The target was the HTH hxlR-type domain-containing protein from Virgisporangium.

Target sequence: MRTDSLAQAPPPIVDARLFHDAARRYGHRWAFDIIEELRNRPMRFTDLMRAINPTPHPKSLRDSLRRLQDQGLIAHPEIGEGTKYEITAAGRDLASVVTEFAANLQRWSSVHQPAGTVGATNG

Starting binder sequence: SELEELRAARRKYFSRPSEDGEEQLEELIEELKRLAARSGPYAWIFRVVIDILEEFLEEYRRRS

In silico complex, binder last:
């Protein structure tokens, strides 16, 4: 059966890339990539390297992980090869807040679009 | 906490759409800038949200 060329849901004006690009400007290039992955499951450094696209430079990923850890957003119970990073309660809270903002902005966009004019009664 | 402040700002200024949504976004941006100026460990998160809102507002104005 051929796939109908059904249109996907309209793309949000706000998408996850905006958060990633903005975070880069503040030295947190991979922060939201890391949070998104760790929300799902604990991961080793090499798992994160494989999951994040585009593939981060290892030093950049380590720097981002260290900063998130220093801020209490993720944990790495033992520093070393083979141990897994995991999201903390604060990290989940950050993800939730960002998701709430993105959803609200998308909703705002759909309500305030410059739409074709409704037949105005002023006429 | 700073994350609670961020959530409260969203709730106060952004929880429901209004006819003058542009003013709504401008007020939110100004509040977030005030909070970010306090230089806490999560200031970068406020800055990220501010940048996104400003870029969105700029795109919205371009379409208008």
């Amino acid at each position: 059966m051929r796939t109908d060329s059904l249109a996907q849901a309209p793309p949000p004006i706000v998408d996850a890339r905006l958060f990633h690009d903005a975070a880069r400007r503040y030295g947190h290039r991979w922060a939201f990539d890391i949070i998104e992955e760790l929300r799902n499951r604990p991961m080793r450094f090499t798992d994160l390297m494989r999951a994040i696209n585009p593939t981060p430079h290892p030093k950049s990923l380590r720097d981002s992980l260290r900063r998130l850890q220093d801020q209490g957003l993720i944990a790495h119970p033992e520093i070393g090869e083979g141990t897994k990073y995991e999201i903390t309660a604060a990290g989940r809270d950050l993800a939730s807040v960002v998701t709430e903002f993105a959803a609200n902005l998308q909703r705002w966009s759909s309500v305030h679009q410059p739409a074709g004019t409704v037949g105005a009664t002023n006429g | 906490s700073e994350l609670e402040e961020l959530r409260a700002a969203r709730r106060k200024y952004f929880s429901r759409p209004s006819e003058d949504g542009e003013e709504q976004l401008e007020e939110l941006i100004e509040e977030l800038k005030r909070l970010a100026a306090r230089s806490g460990p999560y200031a970068w998160i406020f800055r990220v949200v501010i940048d996104i809102l400003e870029e969105f507002l700029e795109e919205y104005r371009r379409r208008s």

Each structure and effect described here was computed from a model of the complex, and none was measured.

## Step 1: Pro17Ala

With the change Pro17Ala, the binder was predicted to bind about as well as the starting design. Pro17, in the loop after helix 1, had rested against the target's Val111, whereas alanine found no consistent partner. Elsewhere, the binder's Glu59 met the target's Ile13. The proline contact appeared dispensable, and the starting design remained the current lead.

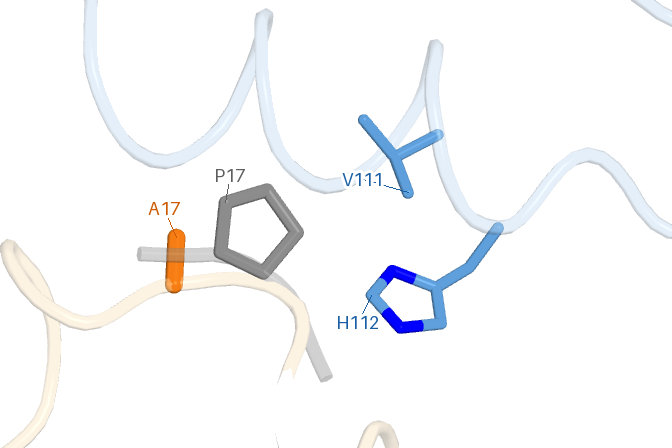
Pro17Ala beside target residues Val111 and His112, with the old side chain in gray, the new one in orange and the target's residues in blue. In every panel, a dashed line is a polar contact in that particular model; the discussion ignores those that don't recur across predictions.

## Step 2: Leu3Ala

Leu3Ala was predicted to bind far worse and was dropped. Leu3, near the start of helix 1, lay against the target's Asp93 and Leu94. Alanine still reached both, but a methyl group buries much less nonpolar surface than leucine, which may explain the loss. The binder's Asp51 also lost its hydrogen bond to the target's Tyr26.

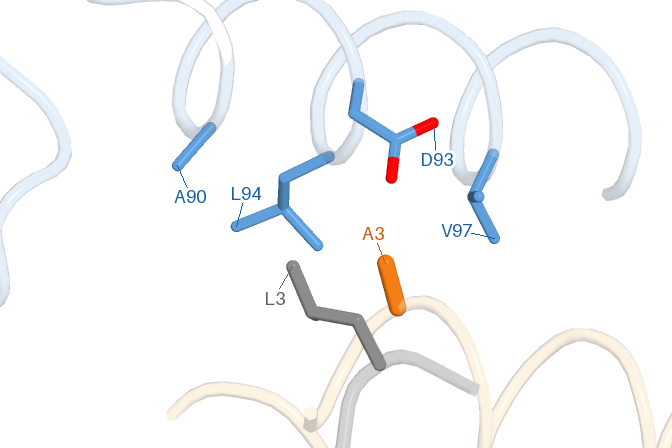
Leu3Ala with target residues Ala90, Asp93, Leu94 and Val97.

## Step 3: Glu22Asp/Leu25Tyr

The helix 2 pair Glu22Asp/Leu25Tyr underperformed the current lead in silico by a wide margin. Glu22 had only grazed the target's Trp108, and the shorter aspartate made no lasting contact. Tyr25 kept leucine's packing against Trp108 and added a hydrogen bond, but the binder's Gln24 lost its own bond to that residue, and the preceding loop lost contact with the target's Val111 and His112. The bulky ring may have displaced its neighbours, although the two changes were not separated.

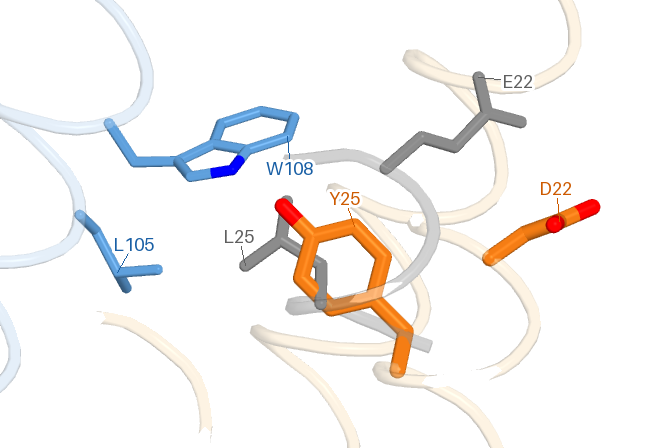
Glu22Asp/Leu25Tyr with target residues Leu105 and Trp108.

## Step 4: Leu3Ala/Glu22Lys

Leu3Ala/Glu22Lys was expected to be a much weaker binder and was not kept. This time Ala3 touched the target's Asp93 but not Leu94, while Lys22, like the glutamate before it, only brushed the target's Trp108. Because Leu3Ala alone had already caused a large predicted loss, the result said little about the charge reversal at position 22.

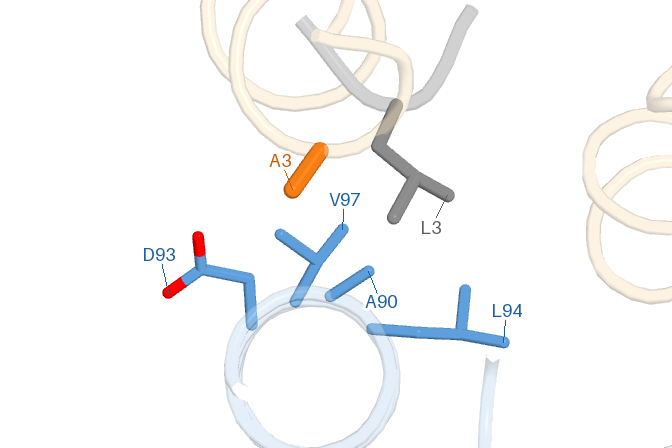
Leu3Ala with target residues Ala90, Asp93, Leu94 and Val97.

## Step 5: Phe14Leu/Glu55Pro

Phe14Leu/Glu55Pro was predicted to bind worse than the current lead. In helix 1, Phe14 had spread across the target's Phe101, Asn104, Leu105 and Trp108, of which leucine retained only Phe101 and Trp108. Pro55 gave up the glutamate's salt bridge to the target's Arg25 and, lacking a backbone amide hydrogen, may have strained helix 3. Either change could have been responsible.

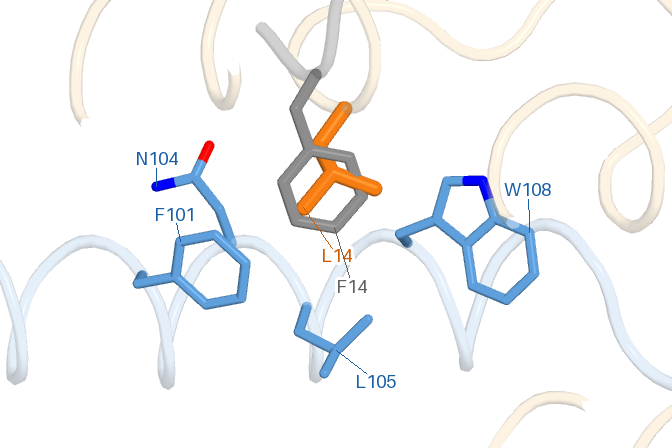
Phe14Leu with target residues Phe101, Asn104, Leu105 and Trp108.

## Step 6: Ala9Val/Ile52Val

Ala9Val/Ile52Val outperformed the starting design in silico and became the current lead. Position 9, in helix 1, had no regular contact with the target in either form. In helix 3, Val52 preserved isoleucine's packing against the target's Leu18 and Phe19 but no longer reached Ala22, and the binder's Trp44 gained contact with the target's Leu94. A smaller side chain may have let the helix settle more closely, though neither change was tested alone.

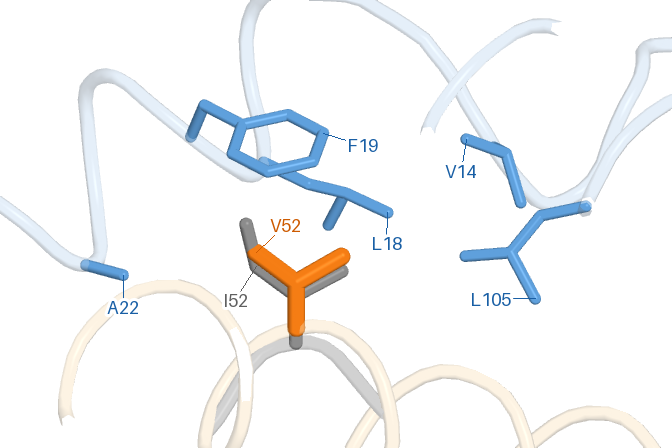
Ile52Val with target residues Val14, Leu18, Phe19, Ala22 and Leu105.

## Step 7: Arg47Tyr

Arg47Tyr left predicted binding essentially unchanged and was not carried forward. Both side chains lay against the target's Tyr26 from helix 3. Arginine's long stem and flat guanidinium group can cover an aromatic ring much as another ring can, so this position seemed to need packing surface more than charge.

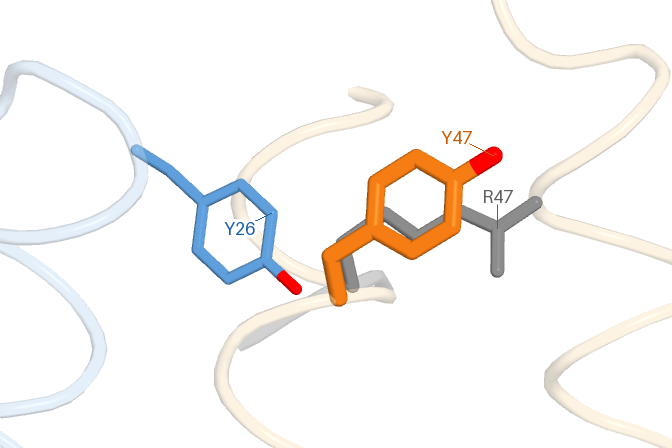
Arg47Tyr with target residue Tyr26.

## Step 8: Phe14Tyr/Val48Ser

A much weaker binder was expected from Phe14Tyr/Val48Ser, which was set aside. Tyr14 stayed on the target's Phe101 and Asn104, exchanging Trp108 for Leu105. In helix 3, Val48 had nestled among the target's Phe19, Ala22, Ala23 and Phe32, whereas serine packed only against Ala22 and hydrogen-bonded to the backbone of Ala23. A small polar residue in this hydrophobic pocket was a plausible cause, but a cost from the tyrosine could not be excluded.

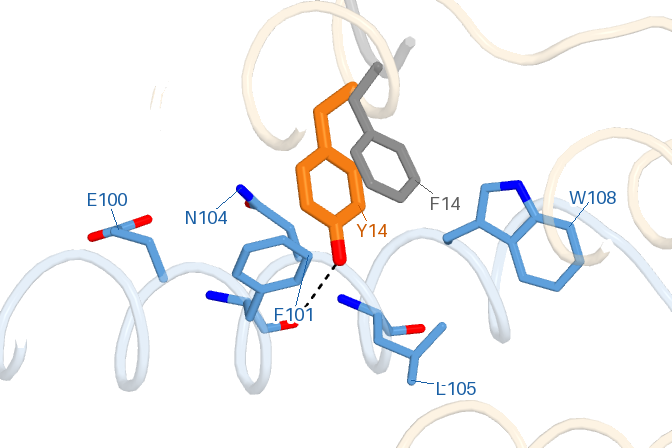
Phe14Tyr with target residues Glu100, Phe101, Asn104, Leu105 and Trp108.

## Step 9: Tyr60His

Tyr60His was predicted to bind better and was adopted as the current lead. Near the end of helix 3, Tyr60 had contacted the target's Trp108, His112 and Pro114 and hydrogen-bonded to the His112 backbone. Histidine kept only the packing with Trp108 and His112. Meanwhile, the binder's Glu22 settled against Trp108, and its Val48 against the target's Tyr26. The smaller ring perhaps fitted more easily, enough to outweigh the lost hydrogen bond.

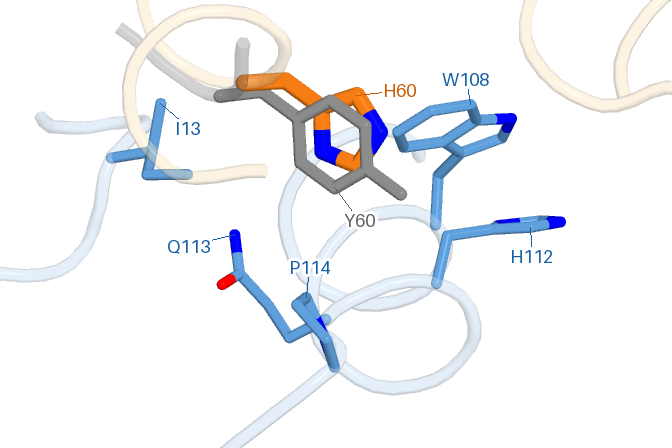
Tyr60His with target residues Ile13, Trp108, His112, Gln113 and Pro114.

## Step 10: Phe14Gln/Gly21Val

In silico, Phe14Gln/Gly21Val greatly underperformed the current lead. The polar Gln14 retained the target's Asn104 but lost the hydrophobic Phe101 and Leu105. In helix 2, Gly21 had formed a backbone hydrogen bond with the target's Trp108, and valine instead leaned on the target's His112. Lost aromatic packing and crowding at a close backbone approach could both have contributed.

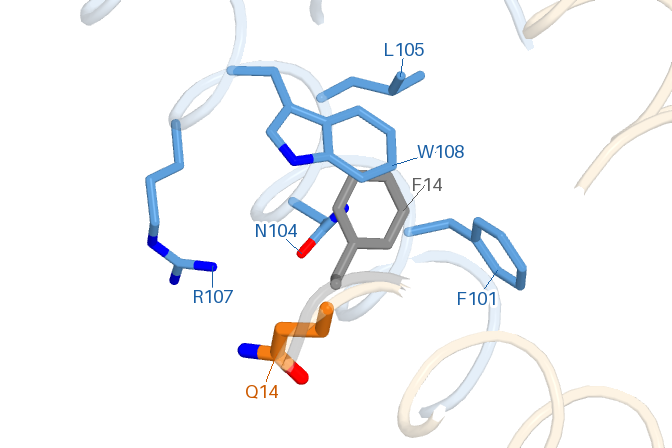
Phe14Gln with target residues Phe101, Asn104, Leu105, Arg107 and Trp108.

## Step 11: Ser18Ala/Glu27Asp

Ser18Ala/Glu27Asp made no appreciable difference to predicted binding, so the current lead stood. Ser18, in the loop after helix 1, had made a backbone hydrogen bond with the target's His112, which alanine only skimmed. Position 27, in helix 2, had no stable target contact with either acidic residue. As in step 1, a contact from this loop appeared expendable.

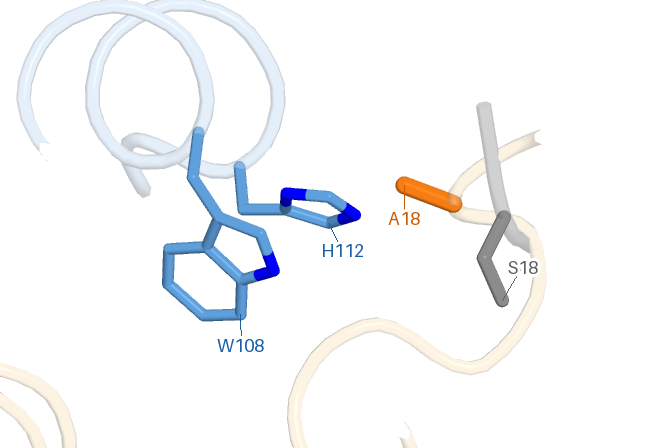
Ser18Ala with target residues Trp108 and His112.

## Step 12: Glu55Phe

Glu55Phe performed on a par with the current lead in silico and was not retained. It traded the salt bridge to the target's Arg25 for packing against the target's Pro12, while the binder's neighbouring Phe56 shifted its contacts. Either the salt bridge mattered little or the new packing offset it, suggesting that this bridge alone did not explain step 5.

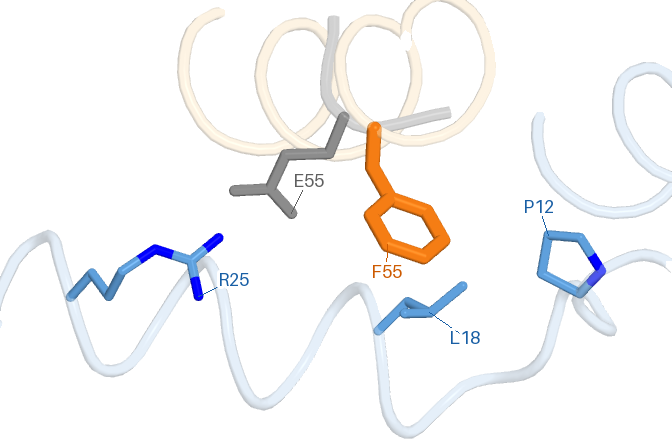
Glu55Phe with target residues Pro12, Leu18 and Arg25.

## Step 13: Arg7Glu/Pro41Lys

Arg7Glu/Pro41Lys was expected to be a stronger binder and took over as the current lead. In helix 1, Arg7 had formed a salt bridge with the target's Glu100, bonded to the Asp93 backbone and packed against Val97, whereas glutamate merely grazed Val97. In the loop before helix 3, Lys41 kept proline's backbone hydrogen bond to the target's Gln71 and added a bond to that residue's backbone. Better anchoring of the loop may have outweighed the losses at position 7, but the changes were only tested together.

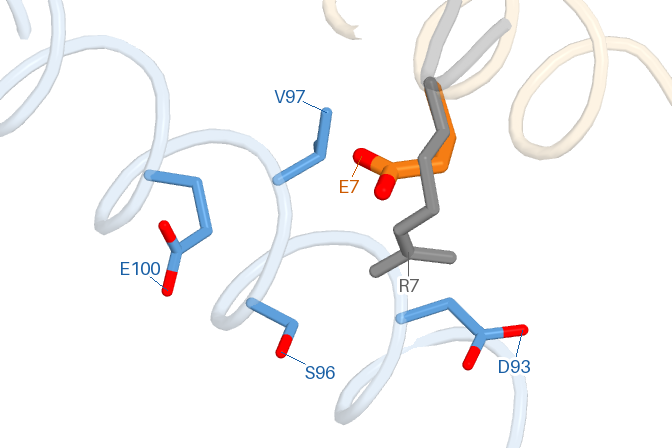
Arg7Glu with target residues Asp93, Ser96, Val97 and Glu100.

## Step 14: Phe14Ser

Predicted binding was far worse with Phe14Ser, and the change was discarded. Phe14 had packed against the target's Phe101 and Asn104, while serine scarcely reached Asn104. The binder's Gln24 also lost its hydrogen bond to the target's Trp108. This change isolated position 14 and suggested that a large hydrophobic side chain there helped hold the surrounding interface together.

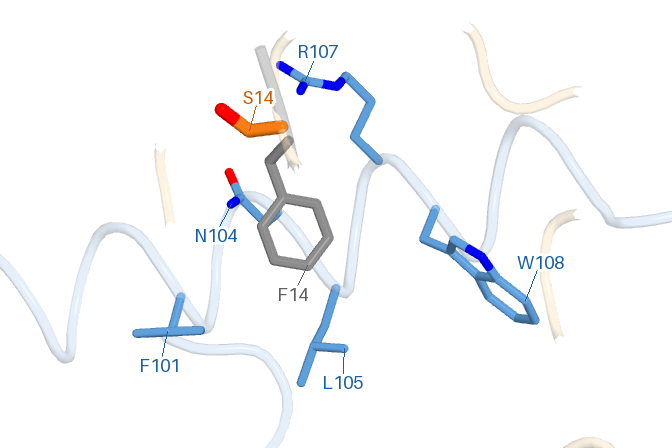
Phe14Ser with target residues Phe101, Asn104, Leu105, Arg107 and Trp108.

## Step 15: Leu6Ile/Arg47Tyr

Leu6Ile/Arg47Tyr was predicted to bind much like the current lead, which stayed in place. Ile6, in helix 1, met the target's Val97 and Phe101 just as leucine had, and Tyr47 again replaced arginine against the target's Tyr26. The hydrophobic patch facing position 6 apparently accepted either isomer.

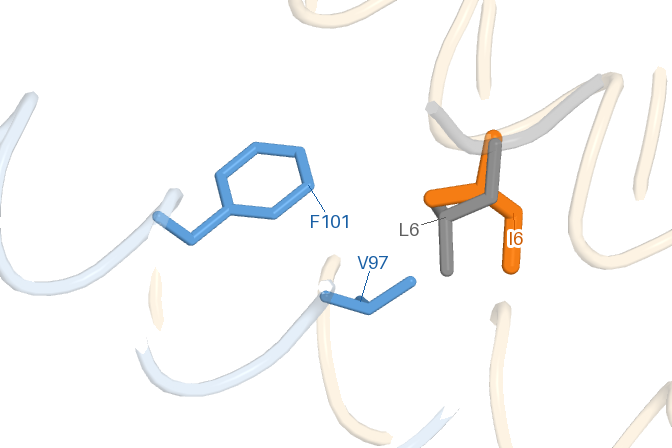
Leu6Ile with target residues Val97 and Phe101.

## Step 16: Ile45Val

Ile45Val was expected to be neither a stronger nor a weaker binder and was not adopted. Early in helix 3, valine maintained isoleucine's contact with the target's Leu94, which the binder's Trp44 now also reached. A branched aliphatic residue of either size seemed sufficient.

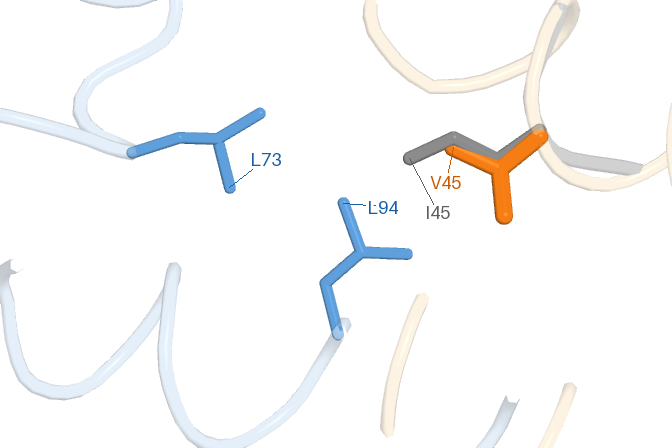
Ile45Val with target residues Leu73 and Leu94.

## Step 17: Arg10Tyr/Asp51Asn

Arg10Tyr/Asp51Asn underperformed markedly in silico and was dropped. In helix 1, Tyr10 kept arginine's packing on the target's Glu100 and Phe101 and hydrogen-bonded to Glu100 and the Val97 backbone, but lost the bond to Asn104. In helix 3, the neutral Asn51 reduced the salt bridge with the target's Arg25 to a hydrogen bond and no longer bonded to Tyr26. The binder's Glu7 also came near the like-charged Glu100. Poorer charge complementarity was a possible explanation, without singling out either change.

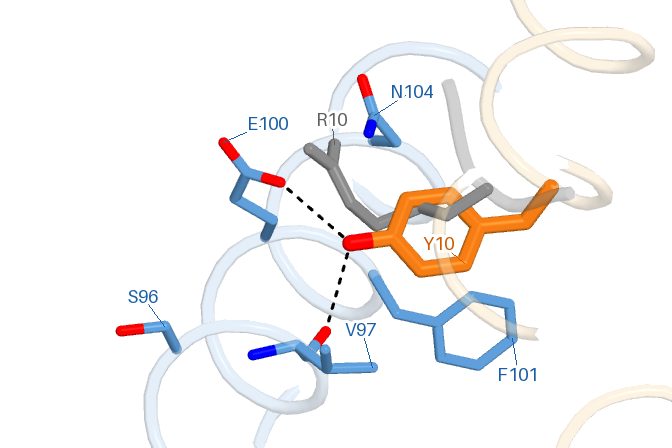
Arg10Tyr with target residues Ser96, Val97, Glu100, Phe101 and Asn104.

## Step 18: Leu6Gln/Val48Phe

Leu6Gln/Val48Phe was predicted to bind far worse, and its position on the target was too uncertain for contacts to be assigned. Glutamine put a polar group where leucine had met the target's Val97 and Phe101. Phenylalanine may have overfilled the pocket that valine occupied between the target's Phe19, Ala22, Ala23 and Phe32. Both explanations rested on the current lead's structure alone.

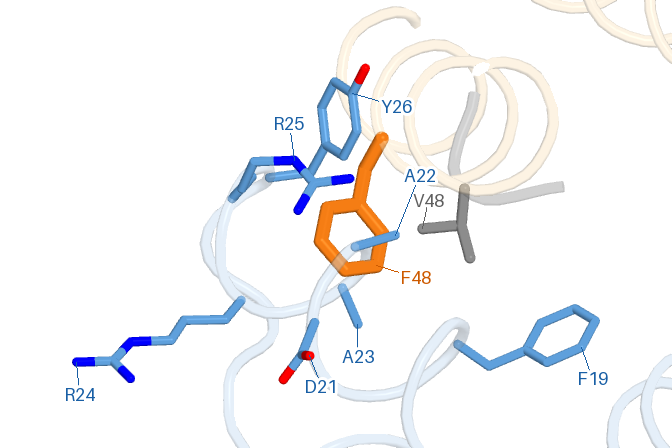
Val48Phe laid onto the earlier design's pose, with target residues including Phe19, Ala22, Ala23 and Tyr26.

## Step 19: Phe14Gly/Glu55Ser

Phe14Gly/Glu55Ser was expected to be a far weaker binder and was not kept. Glycine lost the packing against the target's Phe101 and hardly contacted Asn104, and the bond from the binder's Gln24 to the target's Trp108 disappeared again. Glu55 by now only brushed the target's Leu18, so serine had little contact to lose. The resemblance to step 14 pointed to the missing ring, perhaps compounded by glycine's poor helix propensity.

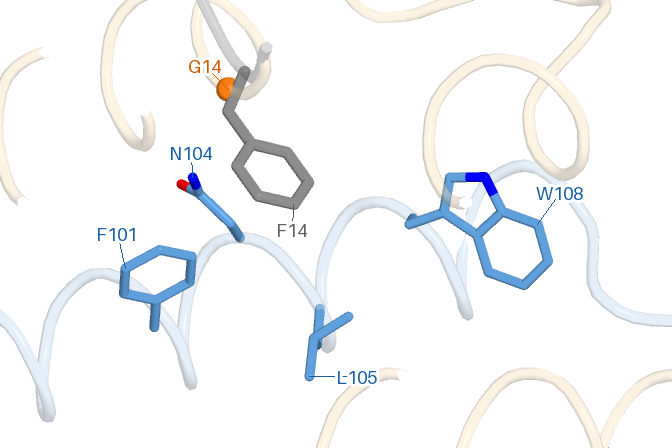
Phe14Gly with target residues Phe101, Asn104, Leu105 and Trp108.

## The resulting design and the target's preferences

The best design carried Arg7Glu/Ala9Val/Pro41Lys/Ile52Val/Tyr60His. It was predicted to bind far better than the starting design, and its interface was modelled with confidence.

Final binder sequence: SELEELEAVRRKYFSRPSEDGEEQLEELIEELKRLAARSGKYAWIFRVVIDVLEEFLEEHRRRS

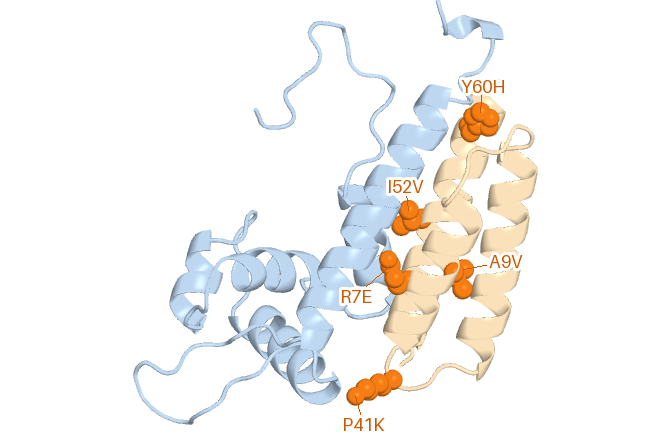
The final complex, with the target in pale blue, the binder in pale orange and the side chains that differ from the start as orange spheres.

The predictions favored hydrophobic coverage of the target's surface from Leu94 to Leu105 by binder helix 1. The clearest evidence supported leucine at position 3 and phenylalanine at position 14, while position 6 accepted leucine or isoleucine. In helix 3, they favored compact aliphatic residues at positions 45, 48 and 52, the last two facing the target's Phe19, and histidine over tyrosine at position 60, beside the target's Trp108 and His112. The binder's Trp44 and Phe56 also packed extensively but were never varied.

Around this core, the favored design had Lys41 bonded to the target's Gln71, Arg10 to Asn104 and Asp51 to Arg25, with Gly21 and Leu25 close against the target's Trp108, although the evidence for each came from paired changes. Binder positions 17, 18, 27 and 47 tolerated the replacements tried, and position 55 accepted phenylalanine. The predictions argued most directly against shrinking Leu3 or Phe14. Less certainly, they disfavored polar or bulky residues at position 48, a polar residue at position 6, added bulk at positions 21 and 25, and proline within helix 3.